# Reading an antibody interface on a HIT family protein, edit by edit

Today's target is a HIT family protein from Bacillota, and the binder is an antibody Fv, one heavy and one light variable domain.

Target sequence: PYFVKELETGYVVIGDYQYFKGYTLFLAKEHVTELHHMENPVKFRFLEEMSLVQEAVAKAFEAEKMNIELLGNGDAHAHWHLFPR

Starting design, heavy and light chains: VH: EVQLVESGGGLVQPDGSLRLSCAVSGYTYSYMSRDNWIRQTPGKGLEWVASVGSGGGTAYNPSVKGRITISRDGSKNTFYLQMNSLRAEDTAVYYCAKWYVQVPSLLKEVWGQGTLVTVSS VL: DIQLTQSPSSLSASVGDRVTITCRASKSLYLVFNDLLNWYQQKPGRAPKLLIYAADTLQSGVPSRFSGSGSGTDFTLTISSLQPEDFATYYCQQVYDSPLTFGQGTKVEIK

Folding the sequences together gives this model.
């Protein structure tokens, strides 16, 4: 399955199920490279929304474990990788 | 601006083989993408055939599994559909399509113009 | 495989009319936050064009007279005020599970 959903602080992207079933990106709307560059109100909402997204993904894919990473993979824009296991 | 152009279609005998190519231009980095082949006939409408993700994972419609292979050459910005053991029911217009994710426009989906494959004696 | 059944198969309407097209899925398409259903427009001789994804989200550059609604198994594409350029065939597509499947299409003709 794949889809895109806009939340208050970021965009949820769920990608290819053949890869890592339920692999999800949560992309910040703020054009920043690091969490600590965000103002606290936005940063805390971003973290809250990431937490809600990972819980929803874990439930939908019946994950036993969620691996969660904030990576700067050659694209500096802040984004989370969520891997249901 | 991302553009996709199919090539390699044409007339082929039953049990023959054909390789379709999709040349991608104007494409740069995206967070996540998938390359697809979709075919269309008046009788069956639109039918998804195969896809390959940006990390290499492939998927196939069961109706073509074992006879058709999707592949990608990242160095040439091109992806392919290798079709073997062709049958009359494989006659269709074949489209290549790419969906990809970029901020702020988020989800983009681009299709080629289509190439006709005719399987006939 | 998930079957998608569109209704009606064809319709004729006048410029300015409100048009609705339905798509019924053989199982729920809801996953995480959204129903995983897309709507496409295809004009003769052209490739399909994505109008709506995630059941209700309008693709960039698509006129606001197009909208999508519905959830679970029942979905609707609405054109609020039909324009001459809207004559086309419309398809729904599910992206919930492999193989990805399309509805059979609905042809919209302008009177």
């Amino acid at each position: 399955p794949y889809f895109v959903k806009e939340l208050e602080t970021g965009y949820v992207v769920i990608g290819d199920y053949q890869y890592f079933k339920g692999y999800t990106l949560f992309l910040a709307k703020e054009h920043v490279t690091e969490l600590h560059h965000m103002e606290n109100p936005v940063k805390f909402r971003f973290l809250e929304e990431m937490s809600l997204v990972q819980e929803a993904v874990a439930k939908a894919f019946e994950a036993e474990k969620m691996n969660i990473e904030l990576l700067g993979n050659g694209d500096a824009h802040a984004h989370w990788h969520l891997f249901p296991r | 601006e991302v553009q996709l152009v199919e090539s390699g279609g044409g007339l082929v005998q039953p049990d023959g083989s054909l390789r379709l190519s999709c040349a991608v231009s104007g494409y740069t980095y995206s967070y996540m993408s998938r390359d697809n082949w979709i075919r269309q006939t008046p009788g069956k409408g639109l039918e998804w055939v195969a896809s390959v993700g940006s990390g290499g994972g492939t998927a196939y419609n069961p109706s073509v599994k074992g006879r058709i292979t999707i592949s990608r050459d990242g160095s040439k910005n091109t992806f392919y559909l290798q079709m073997n053991s062709l049958r009359a029911e494989d006659t269709a217009v074949y489209y290549c399509a790419k969906w990809y994710v970029q901020v702020p426009s988020l989800l983009k989906e681009v299709w080629g113009q289509g190439t006709l494959v005719t399987v006939s004696s | 495989d998930i079957q998608l059944t569109q209704s009606p198969s064809s319709l004729s309407a006048s410029v300015g009319d409100r048009v609705t097209i339905t798509c019924r899925a053989s199982k729920s398409l809801y996953l995480v936050f959204n129903d995983l259903l897309n709507w496409y427009q295809q004009k003769p001789g052209r490739a399909p064009k994505l109008l709506i994804y995630a059941a209700d989200t309008l693709q960039s550059g698509v006129p606001s007279r197009f909208s999508g609604s519905g959830s679970g198994t029942d979905f609707t594409l609405t054109i609020s005020s039909l324009q001459p350029e809207d004559f086309a065939t419309y398809y729904c597509q599910q992206v919930y599970d492999s193989p990805l499947t399309f509805g059979q299409g609905t042809k919209v003709e302008i009177k």

Residue numbers run sequentially along each chain as shown, so they don't follow an antibody numbering scheme. HIT proteins take their name from a histidine triad motif.

The site combines an apolar patch with a more polar edge. Target strands supply F3, V4, V12, V13, I14, L25 and L27, and target helices add L52, V53, A56, V57, A60 and F61. Around them lie the loop residues Y2, D16, Q18 and Y19. In the starting design, light F33 and L36 sit against the apolar patch, heavy W99 covers Y2, and heavy R34 forms a salt bridge with D16.

Structures and binding changes alike are computed here, and no measurement has confirmed them.

Each design edits the running best, the most favorable version so far. Try guessing each outcome from the edit alone.

## 1. Heavy G55K

The first design makes one edit, G55K, in heavy CDR-H2. It is predicted to be advantageous, and it becomes the running best.

G55 has no lasting contact with the target. K55 reaches D16, F20 and Y23, while heavy R34 gives up its salt bridge with D16. A likely reason for the gain is charge: a positive lysine suits the negative D16.

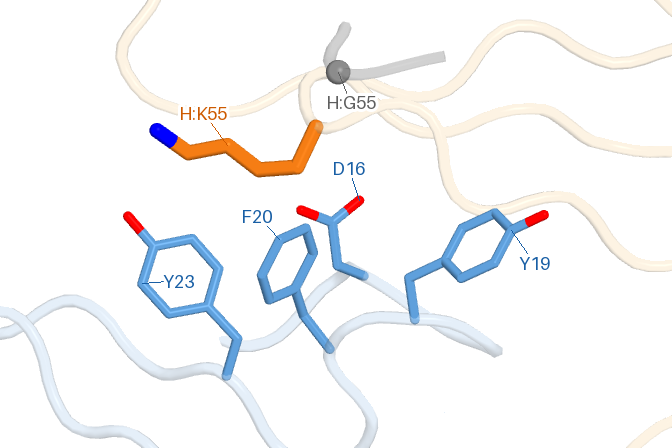
Heavy G55K with target residues D16, Y19, F20 and Y23; the old side chain is gray, the new one orange and the target blue. Throughout, dashed lines are the polar contacts of just the one model drawn; the text follows the consensus of the predictions, so the two can differ.

## 2. Heavy K55E, light L36N and light V95A

This design returns to heavy position 55 with K55E, and adds L36N in light CDR-L1 and V95A in light CDR-L3. Together the edits are predicted to be strongly damaging, so the running best stands.

E55 leaves D16, F20 and Y23 and touches Y17 instead. N36 keeps F3 but loses P1, and A95 loses a backbone-to-backbone hydrogen bond with Y2. Placing a negative charge near D16 probably hurts, though three edits share the result.

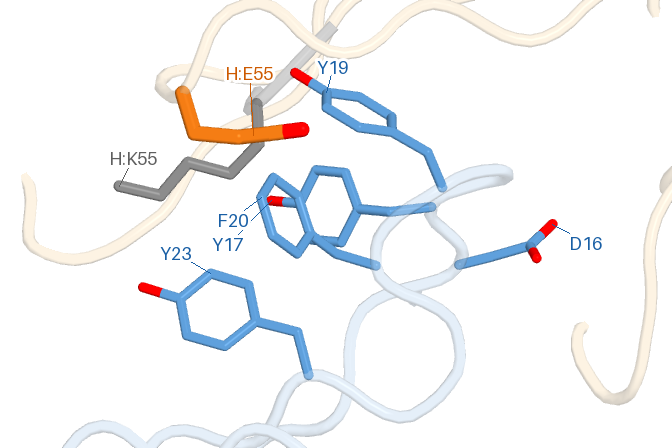
Heavy K55E with target residues D16, Y17, Y19, F20 and Y23.

## 3. Heavy M32F, heavy G53H and light N34W

Here the edits are M32F in heavy CDR-H1, G53H in heavy CDR-H2 and N34W in light CDR-L1. The combination is predicted to be strongly damaging and is not carried forward.

In the running best, heavy M32 nestles among V13, I14, G15, Y23 and L25. Light N34 touches F3 and K5, and its side chain hydrogen-bonds to the backbone of V4. With the edits, the model finds no binding arrangement it can trust. All three new side chains are bulkier, so crowding is a fair suspicion, but nothing here says which one matters.

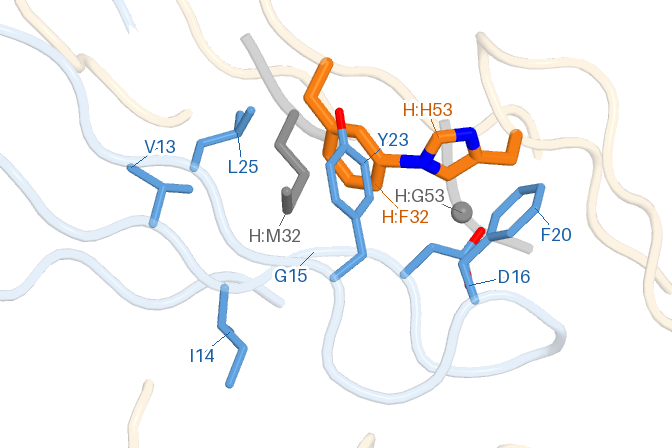
Heavy M32F and G53H with target residues V13, I14, G15, D16, F20, Y23 and L25.

## 4. Heavy S54T, heavy T58D and light L31I

Two edits fall in heavy CDR-H2, S54T and T58D, and one in light CDR-L1, L31I. As a set they are predicted to be damaging, and the running best is unchanged.

Heavy T58 hydrogen-bonds to Q18 through both its backbone and its side chain; D58 keeps no lasting contact. Light I31 still covers A60 and F61 but loses P1. Heavy position 54 has little contact either way. The lost bonds to Q18 may explain part of the drop, but the design doesn't separate the edits.

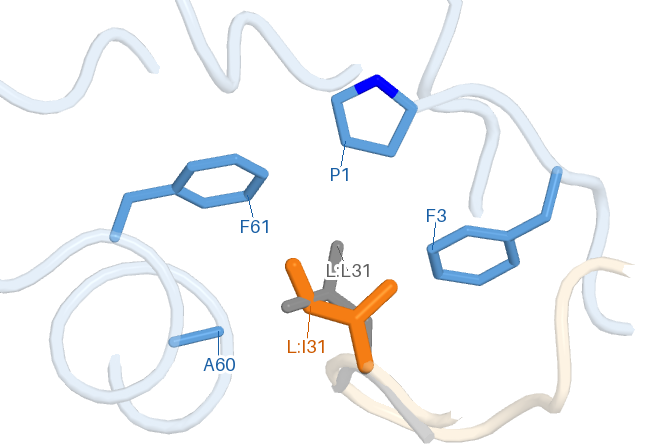
Light L31I with target residues P1, F3, A60 and F61.

## 5. Heavy W99L

Now a single edit in heavy CDR-H3: W99L. It is predicted to be strongly damaging, and the running best stays.

W99 lies against the target's Y2 and G15. With leucine there, the predicted complex no longer settles into a dependable arrangement. Leucine is apolar too, so what is missing is probably the tryptophan's size and aromatic surface.

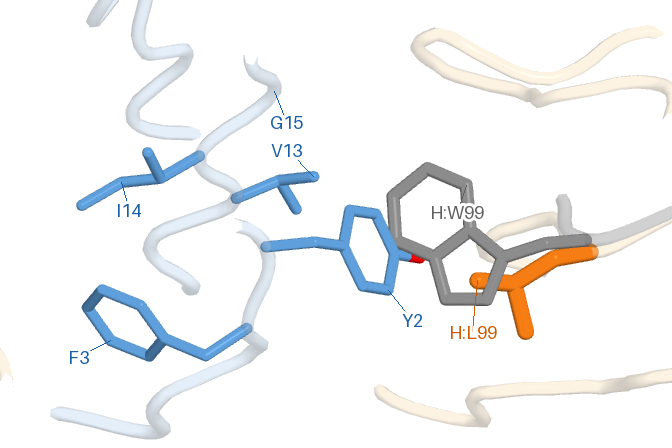
Heavy W99L with target residues Y2, F3, V13, I14 and G15.

## 6. Heavy V101K, light L36Q and light Y96M

This design combines V101K in heavy CDR-H3 with L36Q in light CDR-L1 and Y96M in light CDR-L3. The trio is predicted to be strongly damaging, so nothing carries over.

Heavy V101 packs against V4 and V13, and light L36 against P1 and F3; light Y96 has only a faint contact with P1. The edited version gives no reliable pose. Charge and polarity entering an apolar patch are the plausible culprits, but the edits can't be told apart.

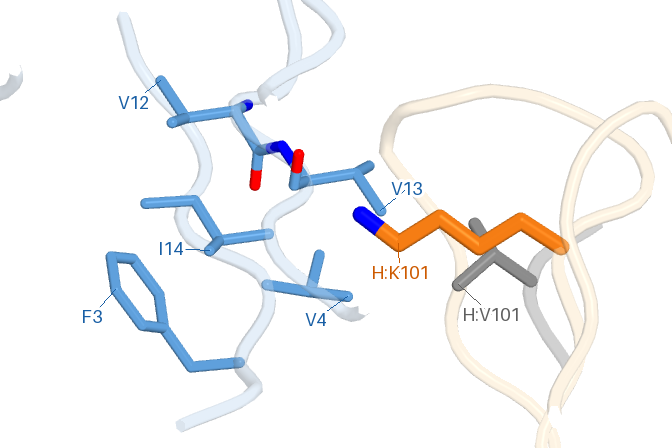
Heavy V101K, laid onto the earlier design's pose, with target residues F3, V4, V12, V13 and I14.

## 7. Heavy Y29F, light N34M and light V95G

The edits are Y29F in heavy CDR-H1, N34M in light CDR-L1 and V95G in light CDR-L3. Together they are predicted to be advantageous, and all three join the running best.

Light M34 gives up N34's hydrogen bond to the backbone of V4, but now packs on F3, V4, K5, V12 and I14. Light G95 loses the backbone bond to Y2, and heavy F29 makes firmer contact with D75. The whole pose also shifts. An apolar methionine suits this mostly apolar patch, which may help, but the credit belongs to the group.

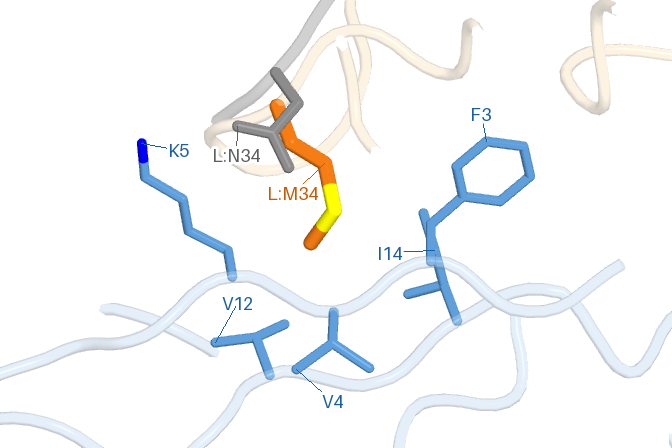
Light N34M with target residues F3, V4, K5, V12 and I14.

## 8. Heavy R34M, heavy K55D and light L37W

This design edits heavy CDR-H1 with R34M, heavy CDR-H2 with K55D and light CDR-L1 with L37W. The result is predicted to be strongly damaging, and the running best holds.

Heavy R34 now hydrogen-bonds to Q18 and to the backbone of G15, and M34 loses both bonds. Heavy K55, which packs on Y19 in the shifted pose, becomes an aspartate with only slight contact. Light position 37 changes little. Losing two positive charges near D16 is a reasonable explanation, though an unproven one.

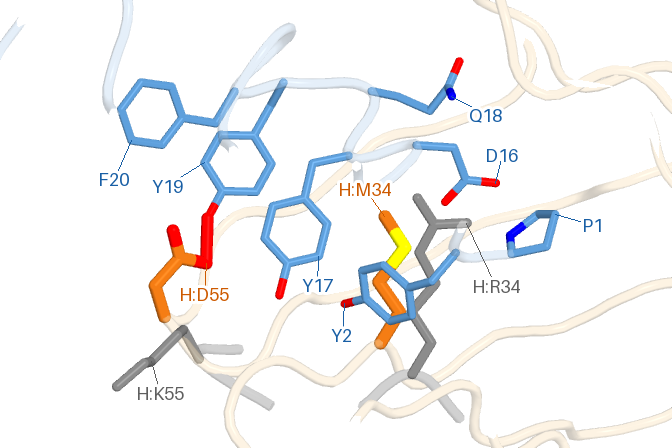
Heavy R34M and K55D with target residues P1, Y2, D16, Y17, Q18, Y19 and F20.

## 9. Light F33E

One edit in light CDR-L1: F33E. It is predicted to be damaging, and the running best remains.

F33 packs on V53 and A56 of the target. E33 leaves both and only grazes K5. A charged side chain is probably a poor replacement for an aromatic one against these apolar residues.

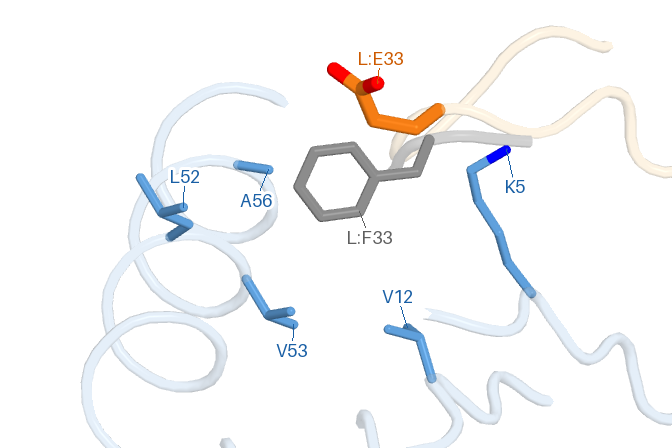
Light F33E with target residues K5, V12, L52, V53 and A56.

## 10. Heavy E109D, light L37D and light A54V

The edits are E109D in heavy CDR-H3, L37D in light CDR-L1 and A54V in light CDR-L2. In combination they are predicted to be damaging, and none is kept.

All three positions sit at the margin of the interface. D109 and D37 lose their faint contacts with P1 and F3, while V54 packs on F3 but leaves V4. Elsewhere, heavy R34 loses its hydrogen bond to Q18. These small, mixed changes don't single out a cause.

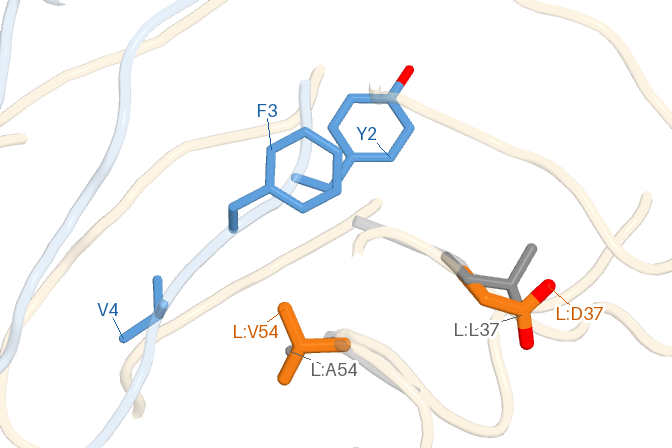
Light A54V and L37D with target residues Y2, F3 and V4.

## 11. Heavy S33L

This design has one edit in heavy CDR-H1: S33L. It is predicted to be damaging, so the running best is untouched.

The backbone of residue 33 hydrogen-bonds to Y2 both before and after the edit. The listed contact is therefore intact, and it doesn't explain the loss.

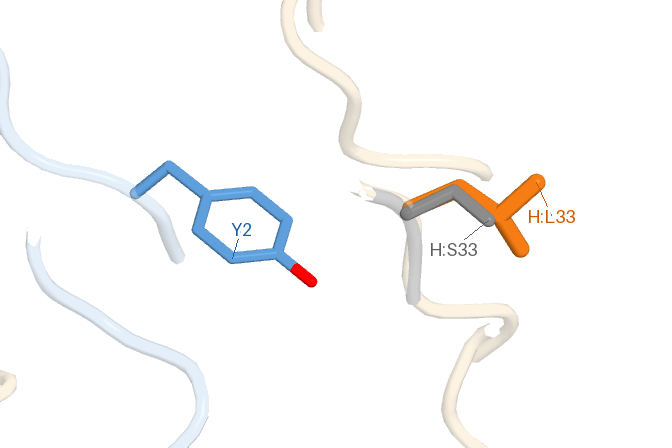
Heavy S33L with target residue Y2.

## 12. Light L36F

Light CDR-L1 is edited again, this time with L36F alone. The edit is predicted to be damaging and isn't carried forward.

On contacts, this is a surprise: F36 keeps F3 and adds I14. Heavy R34 loses its hydrogen bond to Q18, across the interface. The bulkier ring may disturb its surroundings, but the contacts alone don't settle it.

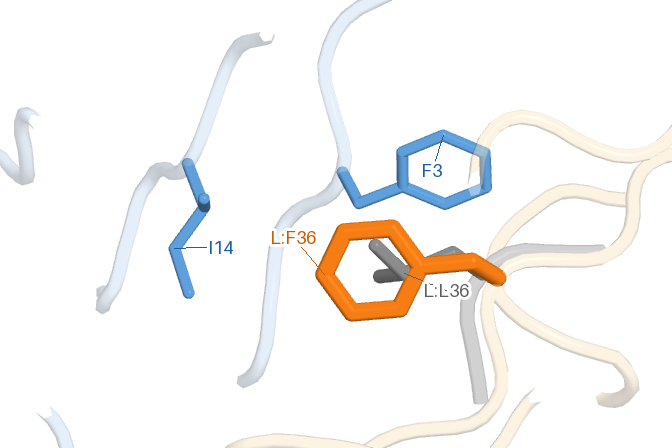
Light L36F with target residues F3 and I14.

## 13. Light A54W

A single edit in light CDR-L2, A54W, makes up this design. It is predicted to be strongly damaging, and the running best stays in place.

A54 only brushes F3 and V4. Tryptophan leaves the model without a credible pose, most likely because so large a side chain doesn't fit where alanine did.

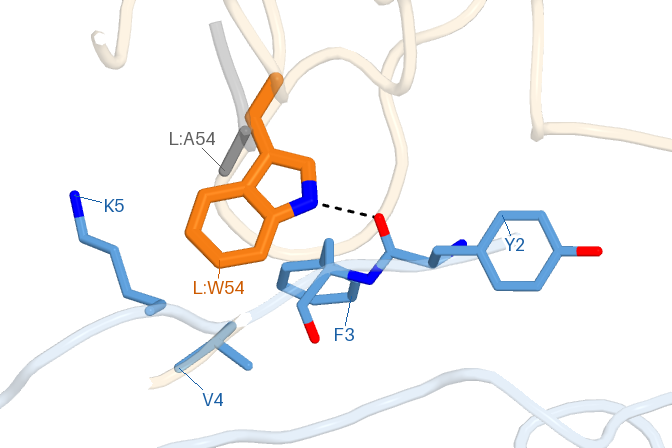
Light A54W with target residues Y2, F3, V4 and K5.

## 14. Heavy Y31L

Here the edit is Y31L in heavy CDR-H1. It is predicted to be tolerated, with essentially no change, so the running best is kept.

Y31 packs on L25, L27, D75 and H79. L31 keeps L27 and D75 and loses the other two. An apolar side chain of either kind can cover L27, which may be why so little changes.

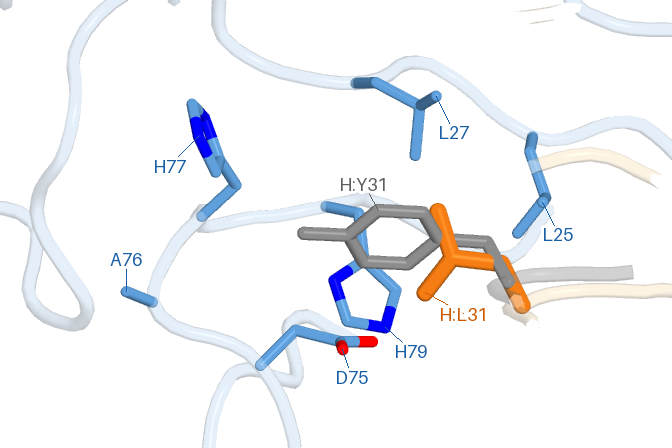
Heavy Y31L with target residues L25, L27, D75, A76, H77 and H79.

## 15. Heavy R34S, heavy G53N and heavy Y100G

All three edits are in the heavy chain: R34S in CDR-H1, G53N in CDR-H2 and Y100G in CDR-H3. The set is predicted to be advantageous and becomes the running best.

S34 gives up the arginine's hydrogen bonds to Q18 and the G15 backbone, but its own backbone now bonds to Y2. N53 gains a hydrogen bond to D16, where G53 had no steady contact. Position 100 barely meets Y2 either way. A polar asparagine beside a charged aspartate is a sensible source of gain, though the edits aren't tested separately.

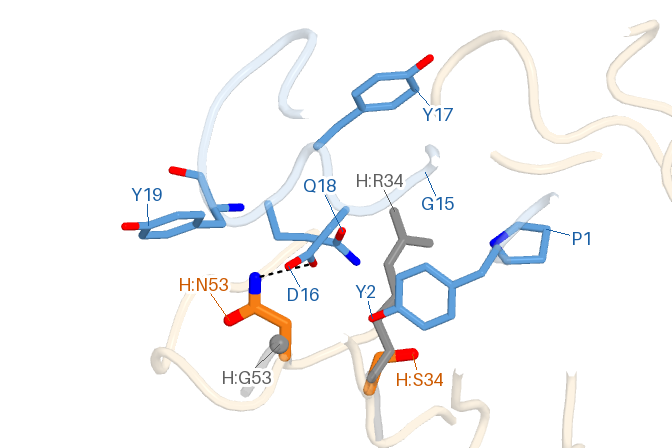
Heavy R34S and G53N with target residues P1, Y2, G15, D16, Y17, Q18 and Y19.

## 16. Heavy S34G, heavy N53Y and light V32D

This design edits heavy CDR-H1 with S34G, heavy CDR-H2 with N53Y and light CDR-L1 with V32D. Together they are predicted to be strongly damaging, and the running best stands.

G34 loses the backbone bond to Y2, and Y53 trades D16 for Q18 and Y19. Light D32 still touches V57, and even gains I14 and a hydrogen bond to the V57 backbone. Placing its charge in apolar surroundings may cost more than that bond returns, but the three effects are tangled.

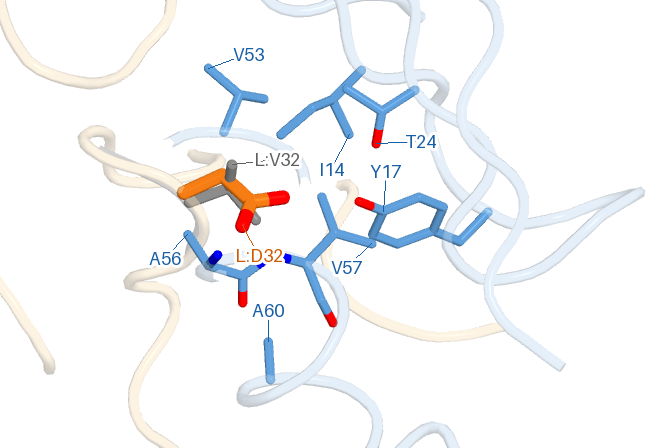
Light V32D with target residues I14, Y17, T24, V53, A56, V57 and A60.

## The overall best

The overall best is the design from 15. It carries heavy Y29F, R34S, G53N, G55K and Y100G, with light N34M and V95G. Its binding is predicted to be far better than the start's, and its modelled interface is moderately confident.

Final design, heavy and light chains: VH: EVQLVESGGGLVQPDGSLRLSCAVSGYTFSYMSSDNWIRQTPGKGLEWVASVNSKGGTAYNPSVKGRITISRDGSKNTFYLQMNSLRAEDTAVYYCAKWGVQVPSLLKEVWGQGTLVTVSS VL: DIQLTQSPSSLSASVGDRVTITCRASKSLYLVFMDLLNWYQQKPGRAPKLLIYAADTLQSGVPSRFSGSGSGTDFTLTISSLQPEDFATYYCQQGYDSPLTFGQGTKVEIK

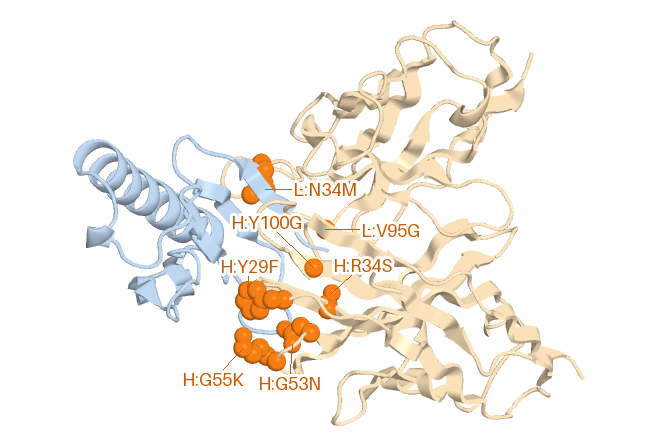
The whole final complex, with the target pale blue, the binder pale orange and the side chains that differ from the start shown as orange spheres.

## What this target wants from a binder

The predictions favor an apolar core with a polar rim. Heavy W99 is the clearest anchor: it covers Y2, and even leucine alone is a poor substitute. Light F33 should stay aromatic and apolar against V53 and A56. Light L36 is best left as leucine, since phenylalanine alone is damaging and the polar versions appear only in failing groups. Light position 34 seems to suit methionine, and heavy 101 valine, though both rest on combined edits.

At the rim, lysine at heavy 55 is supported on its own, and both acidic replacements sit in strongly damaging groups. Asparagine at heavy 53, facing D16, and serine at heavy 34, bonding to Y2 through its backbone, look favorable but were only tested in company. Heavy S33 is better left alone, while heavy 31 accepts tyrosine or leucine.

The predictions advise against adding acidic side chains near D16, charge in the apolar patch, or great bulk at light A54. They also teach caution: light L36F gains a contact and still loses ground.